User: A methionine juts from a helix of my target, 5-carboxymethyl-2-hydroxymuconate Delta-isomerase from Gammaproteobacteria. How does my nanobody meet that surface?

Target sequence: MPHCIVEYSANLNGQALVDLVHQGALASELFQAQGSDIKVRAIPYSEFKTGSVDISFIHVTMRILSGRNDEQKTMLTQRVLMQLQTLIKVDCSLSVEVVDIDRETYSKVVV

Starting nanobody: QVQLAESGGGLVQAGGSLRLSCAASGRTSSLIGMGWFRQAPGKERDFVAGIDLKFGGLYYADSVKGRFTITRDNYKNTLYLQMDSLKPEDTAVYYCKGLESVGGPREYDDVWGQGTLVTVSS

Folding the sequences together gives this model.
Amino acid sequence: MPHCIVEYSANLNGQALVDLVHQGALASELFQAQGSDIKVRAIPYSEFKTGSVDISFIHVTMRILSGRNDEQKTMLTQRVLMQLQTLIKVDCSLSVEVVDIDRETYSKVVV
Amino acid sequence: QVQLAESGGGLVQAGGSLRLSCAASGRTSSLIGMGWFRQAPGKERDFVAGIDLKFGGLYYADSVKGRFTITRDNYKNTLYLQMDSLKPEDTAVYYCKGLESVGGPREYDDVWGQGTLVTVSS
């Protein structure tokens, strides 16, 4: 049940980023539900600083149920990063991380 | 360090074909991805096609799907872009890009070639 959160500088197209992150997560084949359980959302930031020269940024947090190993997590982040790079060419800081959701305390229902 | 050198650009008529090459040299074992970008005059540099060298997978811009094919010769450390059914809109400088692992944490640097000009005439 991945929850993917895209934080980005407001000059970028948030819906395009959402679509690319969803495609990257799907391409990992870690989730097996034809991607129906992959949830992606984005929040723009109008105020930010990215070092001495302010370039655009994208930071993606992939919140996934615990139990994957480091190779699976690395493959997931690389798939998402590669998808983002099909749109983002220069002058952008791109980063993707995985955060485990505690499987024992997670609850979900689709109504 | 990795160095990238593009070749194969030139002038071609619409409907024609070209094959671009990108030879990688140096510490090529650090490459985790390679791809092609293009820049038409007065435009931004746009993604064309890419390959994930570590986990596999091919990526294409929608504008080139079905017309362009990316391949790699692992023995020669060379990336190819086969461009078929070329259109005047494909006229651009084509750049090879490499994504190089710089060690842990999972940080990567871009490496770019110098570019090769493709001109498609009607």

Expert: All structures and binding changes here are computed predictions, not laboratory measurements. Numbering runs sequentially along each chain, with no antibody scheme.

That methionine, M82, and its neighbour Q83 lie against the binder's Y59 in CDR2. In the same loop, F55 covers target T74, M75 and Q78, while D52 and the backbone hold target R79. In CDR3, R106 meets target T74 and Y108 meets target L81. The framework reaches target T86 and K89.

User: Does the candidate with F55E, G56F and Y59F weaken binding?

Expert: Yes, it is predicted to, so the starting design remains the baseline. Originally, these CDR2 residues cover the target helix, and the backbone at 55 and 56 hydrogen-bonds to target R79. The candidate has no reliable pose, so its contacts are unknown. A carboxylate may suit target M75 poorly, and replacing glycine may strain the loop.

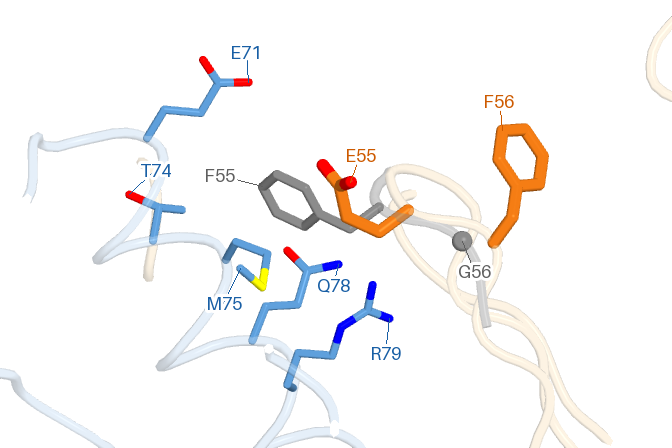
F55E and G56F overlaid on the earlier pose near target M75 and R79, with old side chains gray, new ones orange and target residues blue. In every panel, a dashed line is a polar contact in that particular model; some don't hold up in repeat predictions, and the text doesn't count them.

User: Do F55W, G57Y, Y59W and S101R weaken or strengthen the association?

Expert: They strengthen it greatly in the prediction, and this becomes the baseline. In CDR2, W55 keeps the old ring's packing and adds a hydrogen bond to target E71. Y57 rests against target A27 and R79, where glycine hardly reached. W59 spans target R79 and M82 and hydrogen-bonds to Q83, although binder G56 loses its backbone bond. Position 101 in CDR3 makes no lasting contact either way. Broader aromatic coverage probably helps, but no mutation is isolated.

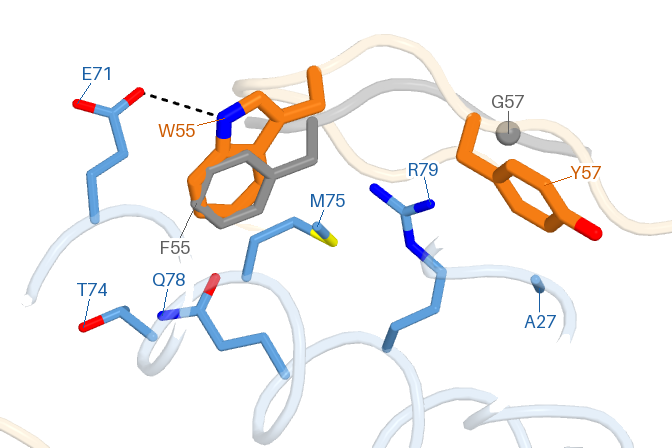
F55W and G57Y beside target A27, E71, M75 and R79.

User: Do I32N and W59Y leave affinity intact?

Expert: No, predicted affinity drops sharply. In CDR1, I32 leans on target Q78, whereas asparagine finds no stable partner. Y59 still meets target M82 and hydrogen-bonds to R79, but binder D52 loses its salt bridge to that arginine. New contacts elsewhere apparently cannot compensate, and the baseline stays.

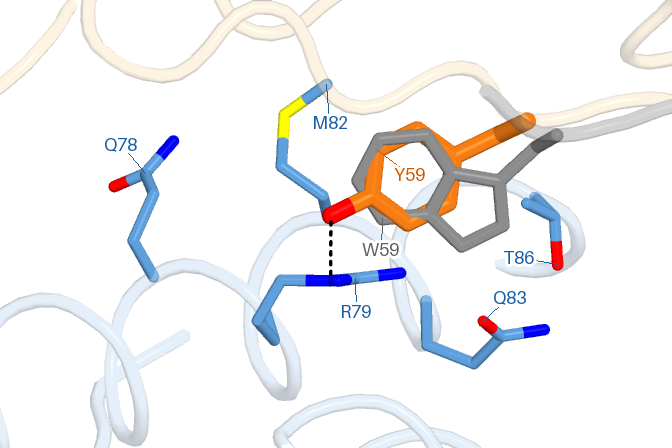
W59Y beside target R79, M82 and Q83.

User: Do Y57G, W59Y, R106H and Y108F weaken binding?

Expert: Yes, modelled binding is much weaker. Glycine at 57 gives up the packing against target A27 and R79, and Y59 no longer covers that arginine either. In CDR3, H106 only grazes the target, replacing an unengaged arginine, while F108 keeps target L81 but loses the hydrogen bond to Q78. Uncovering R79 is a plausible cause.

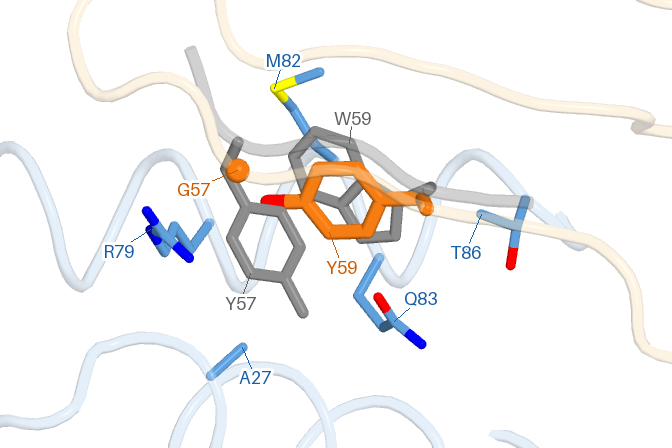
W59Y and Y57G near target A27, R79 and M82.

User: Do I32T, K54R and W55I weaken or strengthen the association?

Expert: They are predicted to weaken it greatly. In the baseline, binder I32 and W55 both lie against target Q78, W55 also covers T74 and M75, and binder K54 just brushes target E71. No dependable pose emerges for the candidate. Smaller, branched side chains at 32 and 55 may cover the helix too sparsely.

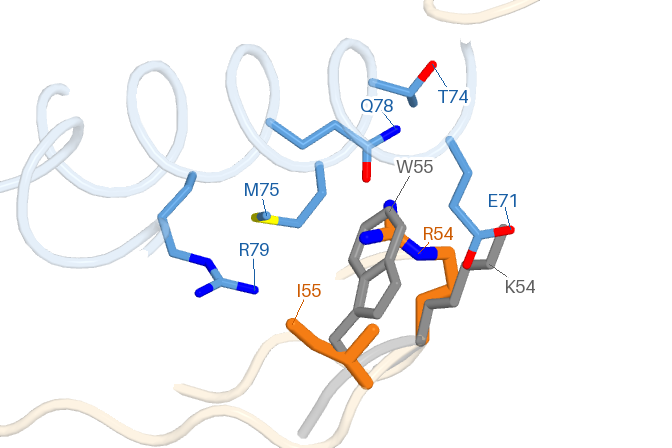
W55I and K54R overlaid on the earlier pose near target E71, T74 and M75.

User: Is affinity intact with G33T, I51Q, Y57V and L99F?

Expert: No, computed affinity falls steeply. Binder G33, I51 and L99, one from each CDR, sit at the edge of target M82, while Y57 covers target A27 and R79. The candidate cannot be placed with confidence. Valine may be too short to replace the ring, or the other mutations may crowd the interface or disturb the fold.

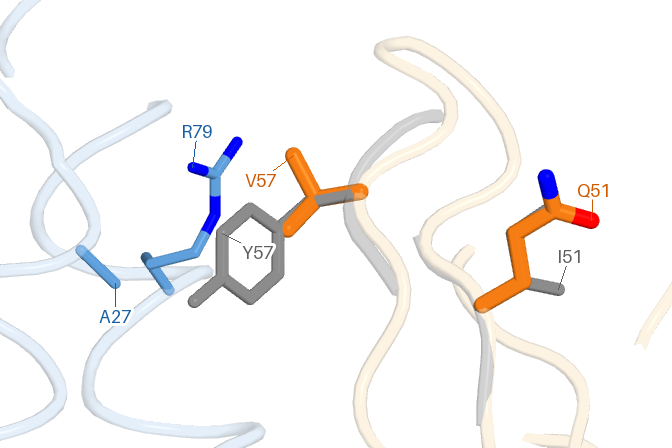
Y57V and I51Q overlaid on the earlier pose near target A27 and R79.

User: Do Y57S, Y108R and D110G weaken binding?

Expert: Yes, severely, according to the prediction. Besides the ring at 57, they replace CDR3's Y108, which touches target L81 and hydrogen-bonds to Q78, and D110, which hydrogen-bonds to target Q85. The new arrangement is uncertain, but losing aromatic surface from both loops could explain the drop.

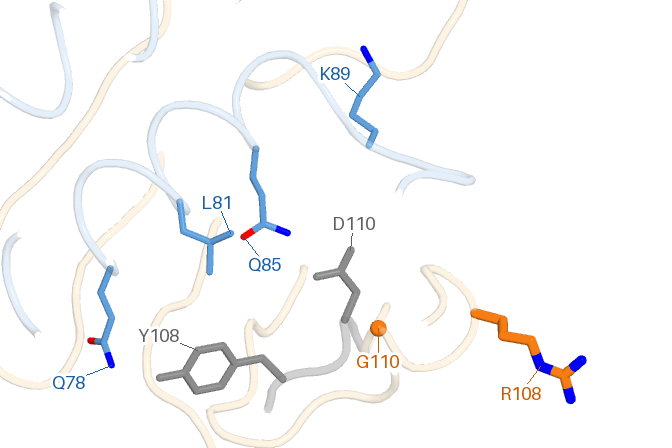
Y108R and D110G overlaid on the earlier pose near target Q78, L81 and Q85.

User: Does the G33Y and K54D candidate weaken or strengthen the association?

Expert: It strengthens the predicted association and becomes the baseline. Where glycine only skimmed target M82, Y33 in CDR1 lies against M82 and Q85 and hydrogen-bonds to the latter. Position 54 trades a faint contact with target E71 for a hydrogen bond to Q78, which binder D52 now also engages. Binder W59 and D110 lose their hydrogen bonds. Filling space beside the methionine and offering acceptors to the glutamine's amide may both contribute.

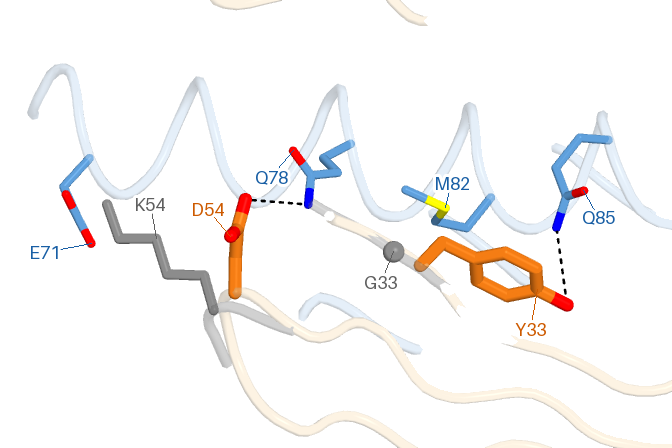
G33Y and K54D beside target Q78, M82 and Q85.

User: Do D54E, Y57H and R106Y leave affinity intact?

Expert: No, expected affinity is far lower. The longer E54 loses the hydrogen bond to target Q78, as does binder D52, and Y106 lacks arginine's contact with target T74. H57 keeps tyrosine's partners, but binder Y33 lets go of target Q85. The polar network around Q78 may depend on side-chain length as well as charge.

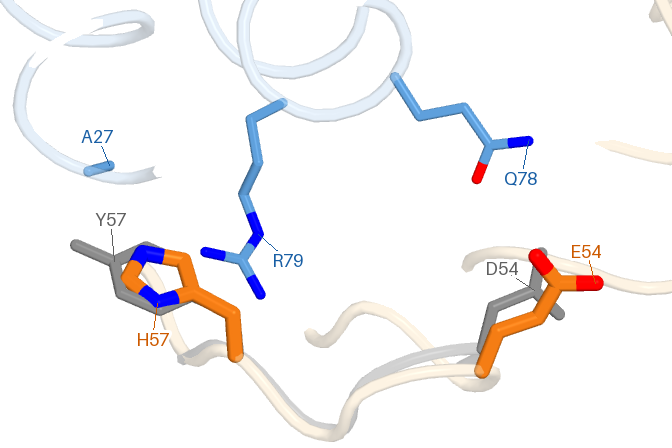
Y57H and D54E beside target A27, Q78 and R79.

User: Do S29D, G104R and Y108F weaken binding?

Expert: No, they strengthen it in the prediction, and all are carried into the baseline. F108 stays against target L81, and binder R106 takes over hydrogen bonding to target Q78 from the departed hydroxyl. Positions 29 in CDR1 and 104 in CDR3 have no persistent contact before or after, so the contacts do not fully explain the gain.

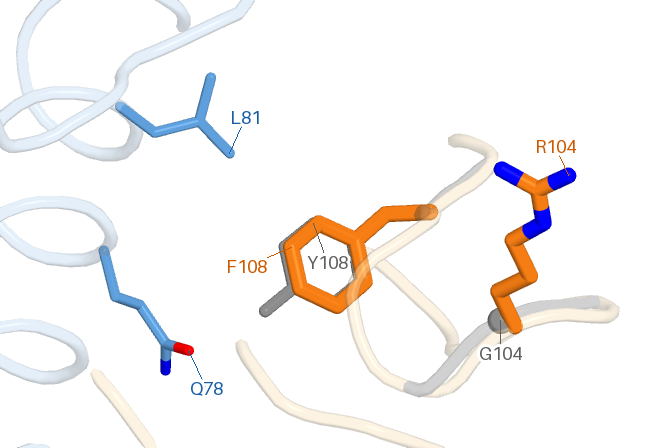
Y108F and G104R, shown with target Q78 and L81.

User: Do Y33L, L99R and F108I weaken or strengthen the association?

Expert: They weaken the modelled association greatly. In the baseline, binder Y33 and L99 both press against target M82 and Q85, with F108 on target L81. The candidate yields no trustworthy pose. Removing rings and bringing a charge to this largely nonpolar patch are both likely costs.

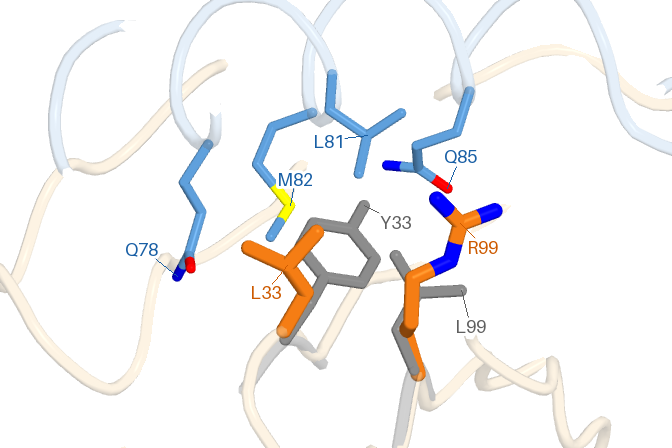
Y33L and L99R overlaid on the earlier pose near target L81, M82 and Q85.

User: Does affinity survive D52E and R106V?

Expert: No, it is predicted to drop heavily. Binder D52 and R106 both hydrogen-bond to target Q78, and R106 also touches target T74. The replacements' contacts are unresolved, but valine's side chain cannot hydrogen-bond, and glutamate may overshoot the spot that aspartate fits.

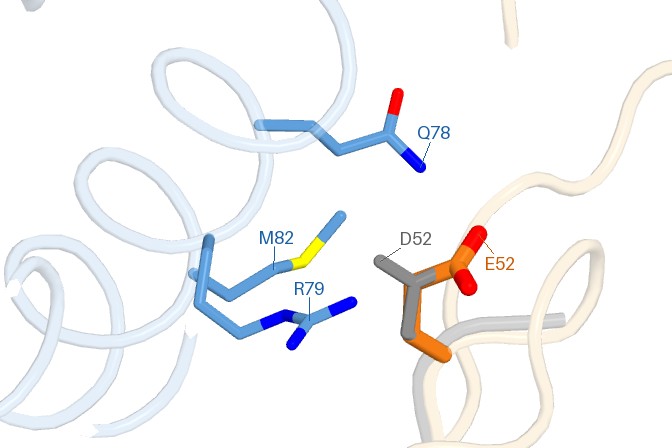
D52E overlaid on the earlier pose near target Q78, R79 and M82.

User: Do Y33G and D52G weaken binding?

Expert: Yes, computed binding is far weaker, with no convincing pose. The mutations remove the ring on target M82 and Q85 and a carboxylate bonded to Q78. Earlier baselines dock with glycine at 33, which casts suspicion on D52G or the combination.

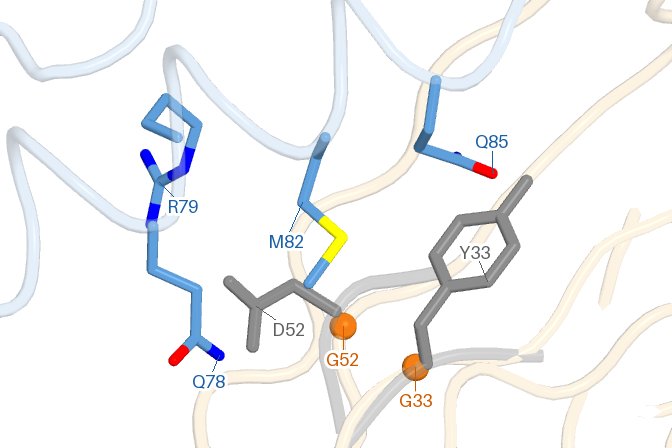
Y33G and D52G overlaid on the earlier pose near target Q78, M82 and Q85.

User: Do W55F and W59Y weaken or strengthen the association?

Expert: They do neither appreciably in the prediction, so the baseline keeps its tryptophans. F55 covers target T74, M75 and Q78 just as W55 does. Y59 retains target M82, reaches Q83 and exchanges packing against R79 for a hydrogen bond. This suggests that the earlier losses involving W59Y owe more to the accompanying mutations, and that G57Y matters in the first gain, though the backgrounds differ.

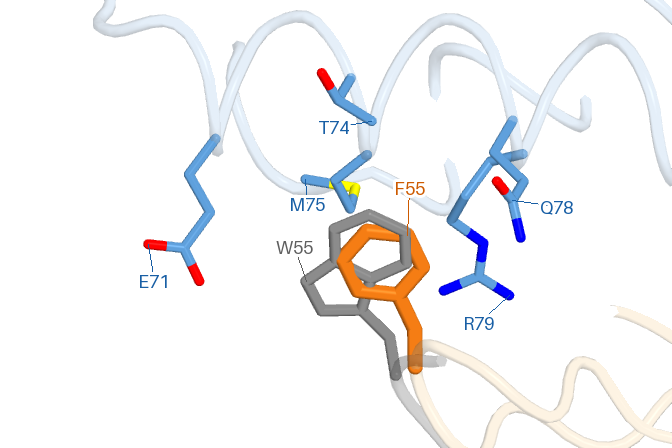
W55F beside target T74, M75 and Q78.

User: Do D54R, Y57Q and R106G leave affinity intact?

Expert: No, predicted affinity drops. R54 forms a salt bridge with target E71, and Q57 stays against target R79 while adding a hydrogen bond. However, positions 54 and 106 stop bonding to target Q78, and binder Y33 loses target Q85. The new polar contacts seem to be worth less than those surrendered.

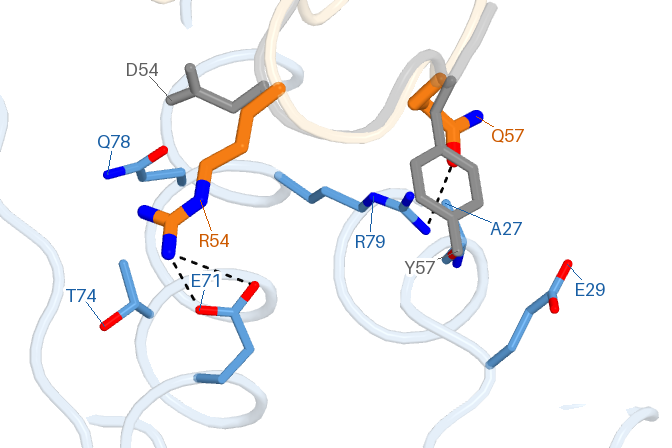
Y57Q and D54R beside target E71, Q78 and R79.

User: Do W55L and Y57F weaken binding?

Expert: Yes, by a wide margin in the prediction. Leucine only grazes target M75 and Q78, which tryptophan covered. F57 keeps target R79 and adds M82, but the binder shifts, and framework F37 and R45 lose target K89. Since phenylalanine is tolerated at 55, a flat ring may be needed there, although the missing hydroxyl at 57 could also matter.

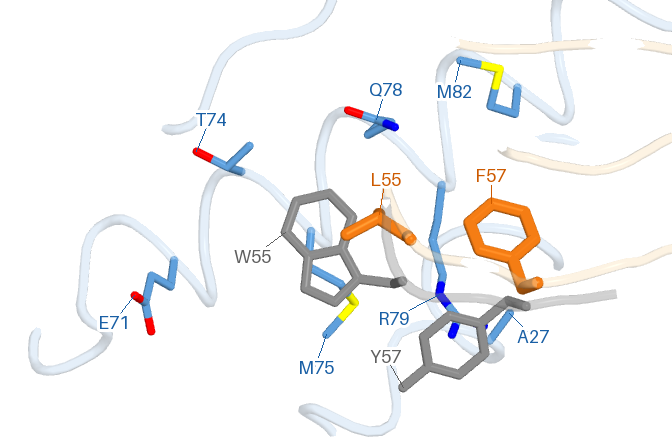
W55L and Y57F near target M75, Q78, R79 and M82.

User: Which design comes out best overall?

Expert: The one carrying S29D, G33Y, K54D, F55W, G57Y, Y59W, S101R, G104R and Y108F. It is predicted to bind far better than the start, with a confidently modelled interface.

Final sequence: QVQLAESGGGLVQAGGSLRLSCAASGRTDSLIYMGWFRQAPGKERDFVAGIDLDWGYLWYADSVKGRFTITRDNYKNTLYLQMDSLKPEDTAVYYCKGLERVGRPREFDDVWGQGTLVTVSS

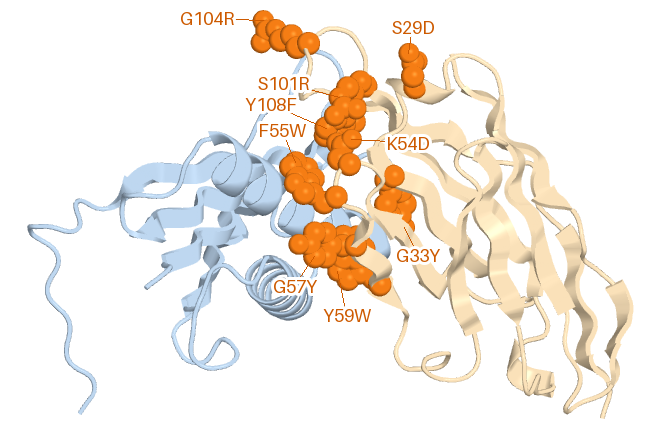
The whole final complex, with the target pale blue, the binder pale orange and side chains that differ from the start as orange spheres.

User: What does this target want from a binder?

Expert: The predictions favor aromatic coverage along its helix. That means tryptophan or phenylalanine at binder position 55 over target T74, M75 and Q78, tyrosine at 57 against target R79, and tryptophan or tyrosine at 59 beside target M82. Binder I32, Y33 and L99 surround that methionine, while F108 covers target L81.

They also favor polar partners for target Q78, namely short aspartates at binder positions 52 and 54 and arginine at 106, with the framework seated against target T86 and K89.

Because the mutations come in groups, these individual preferences are inferences. Taken together, the predictions argue against swapping the rings for small or aliphatic side chains, lengthening the aspartates, putting charge at binder positions 55 or 99, or giving up the bonds to target Q78 for a peripheral salt bridge.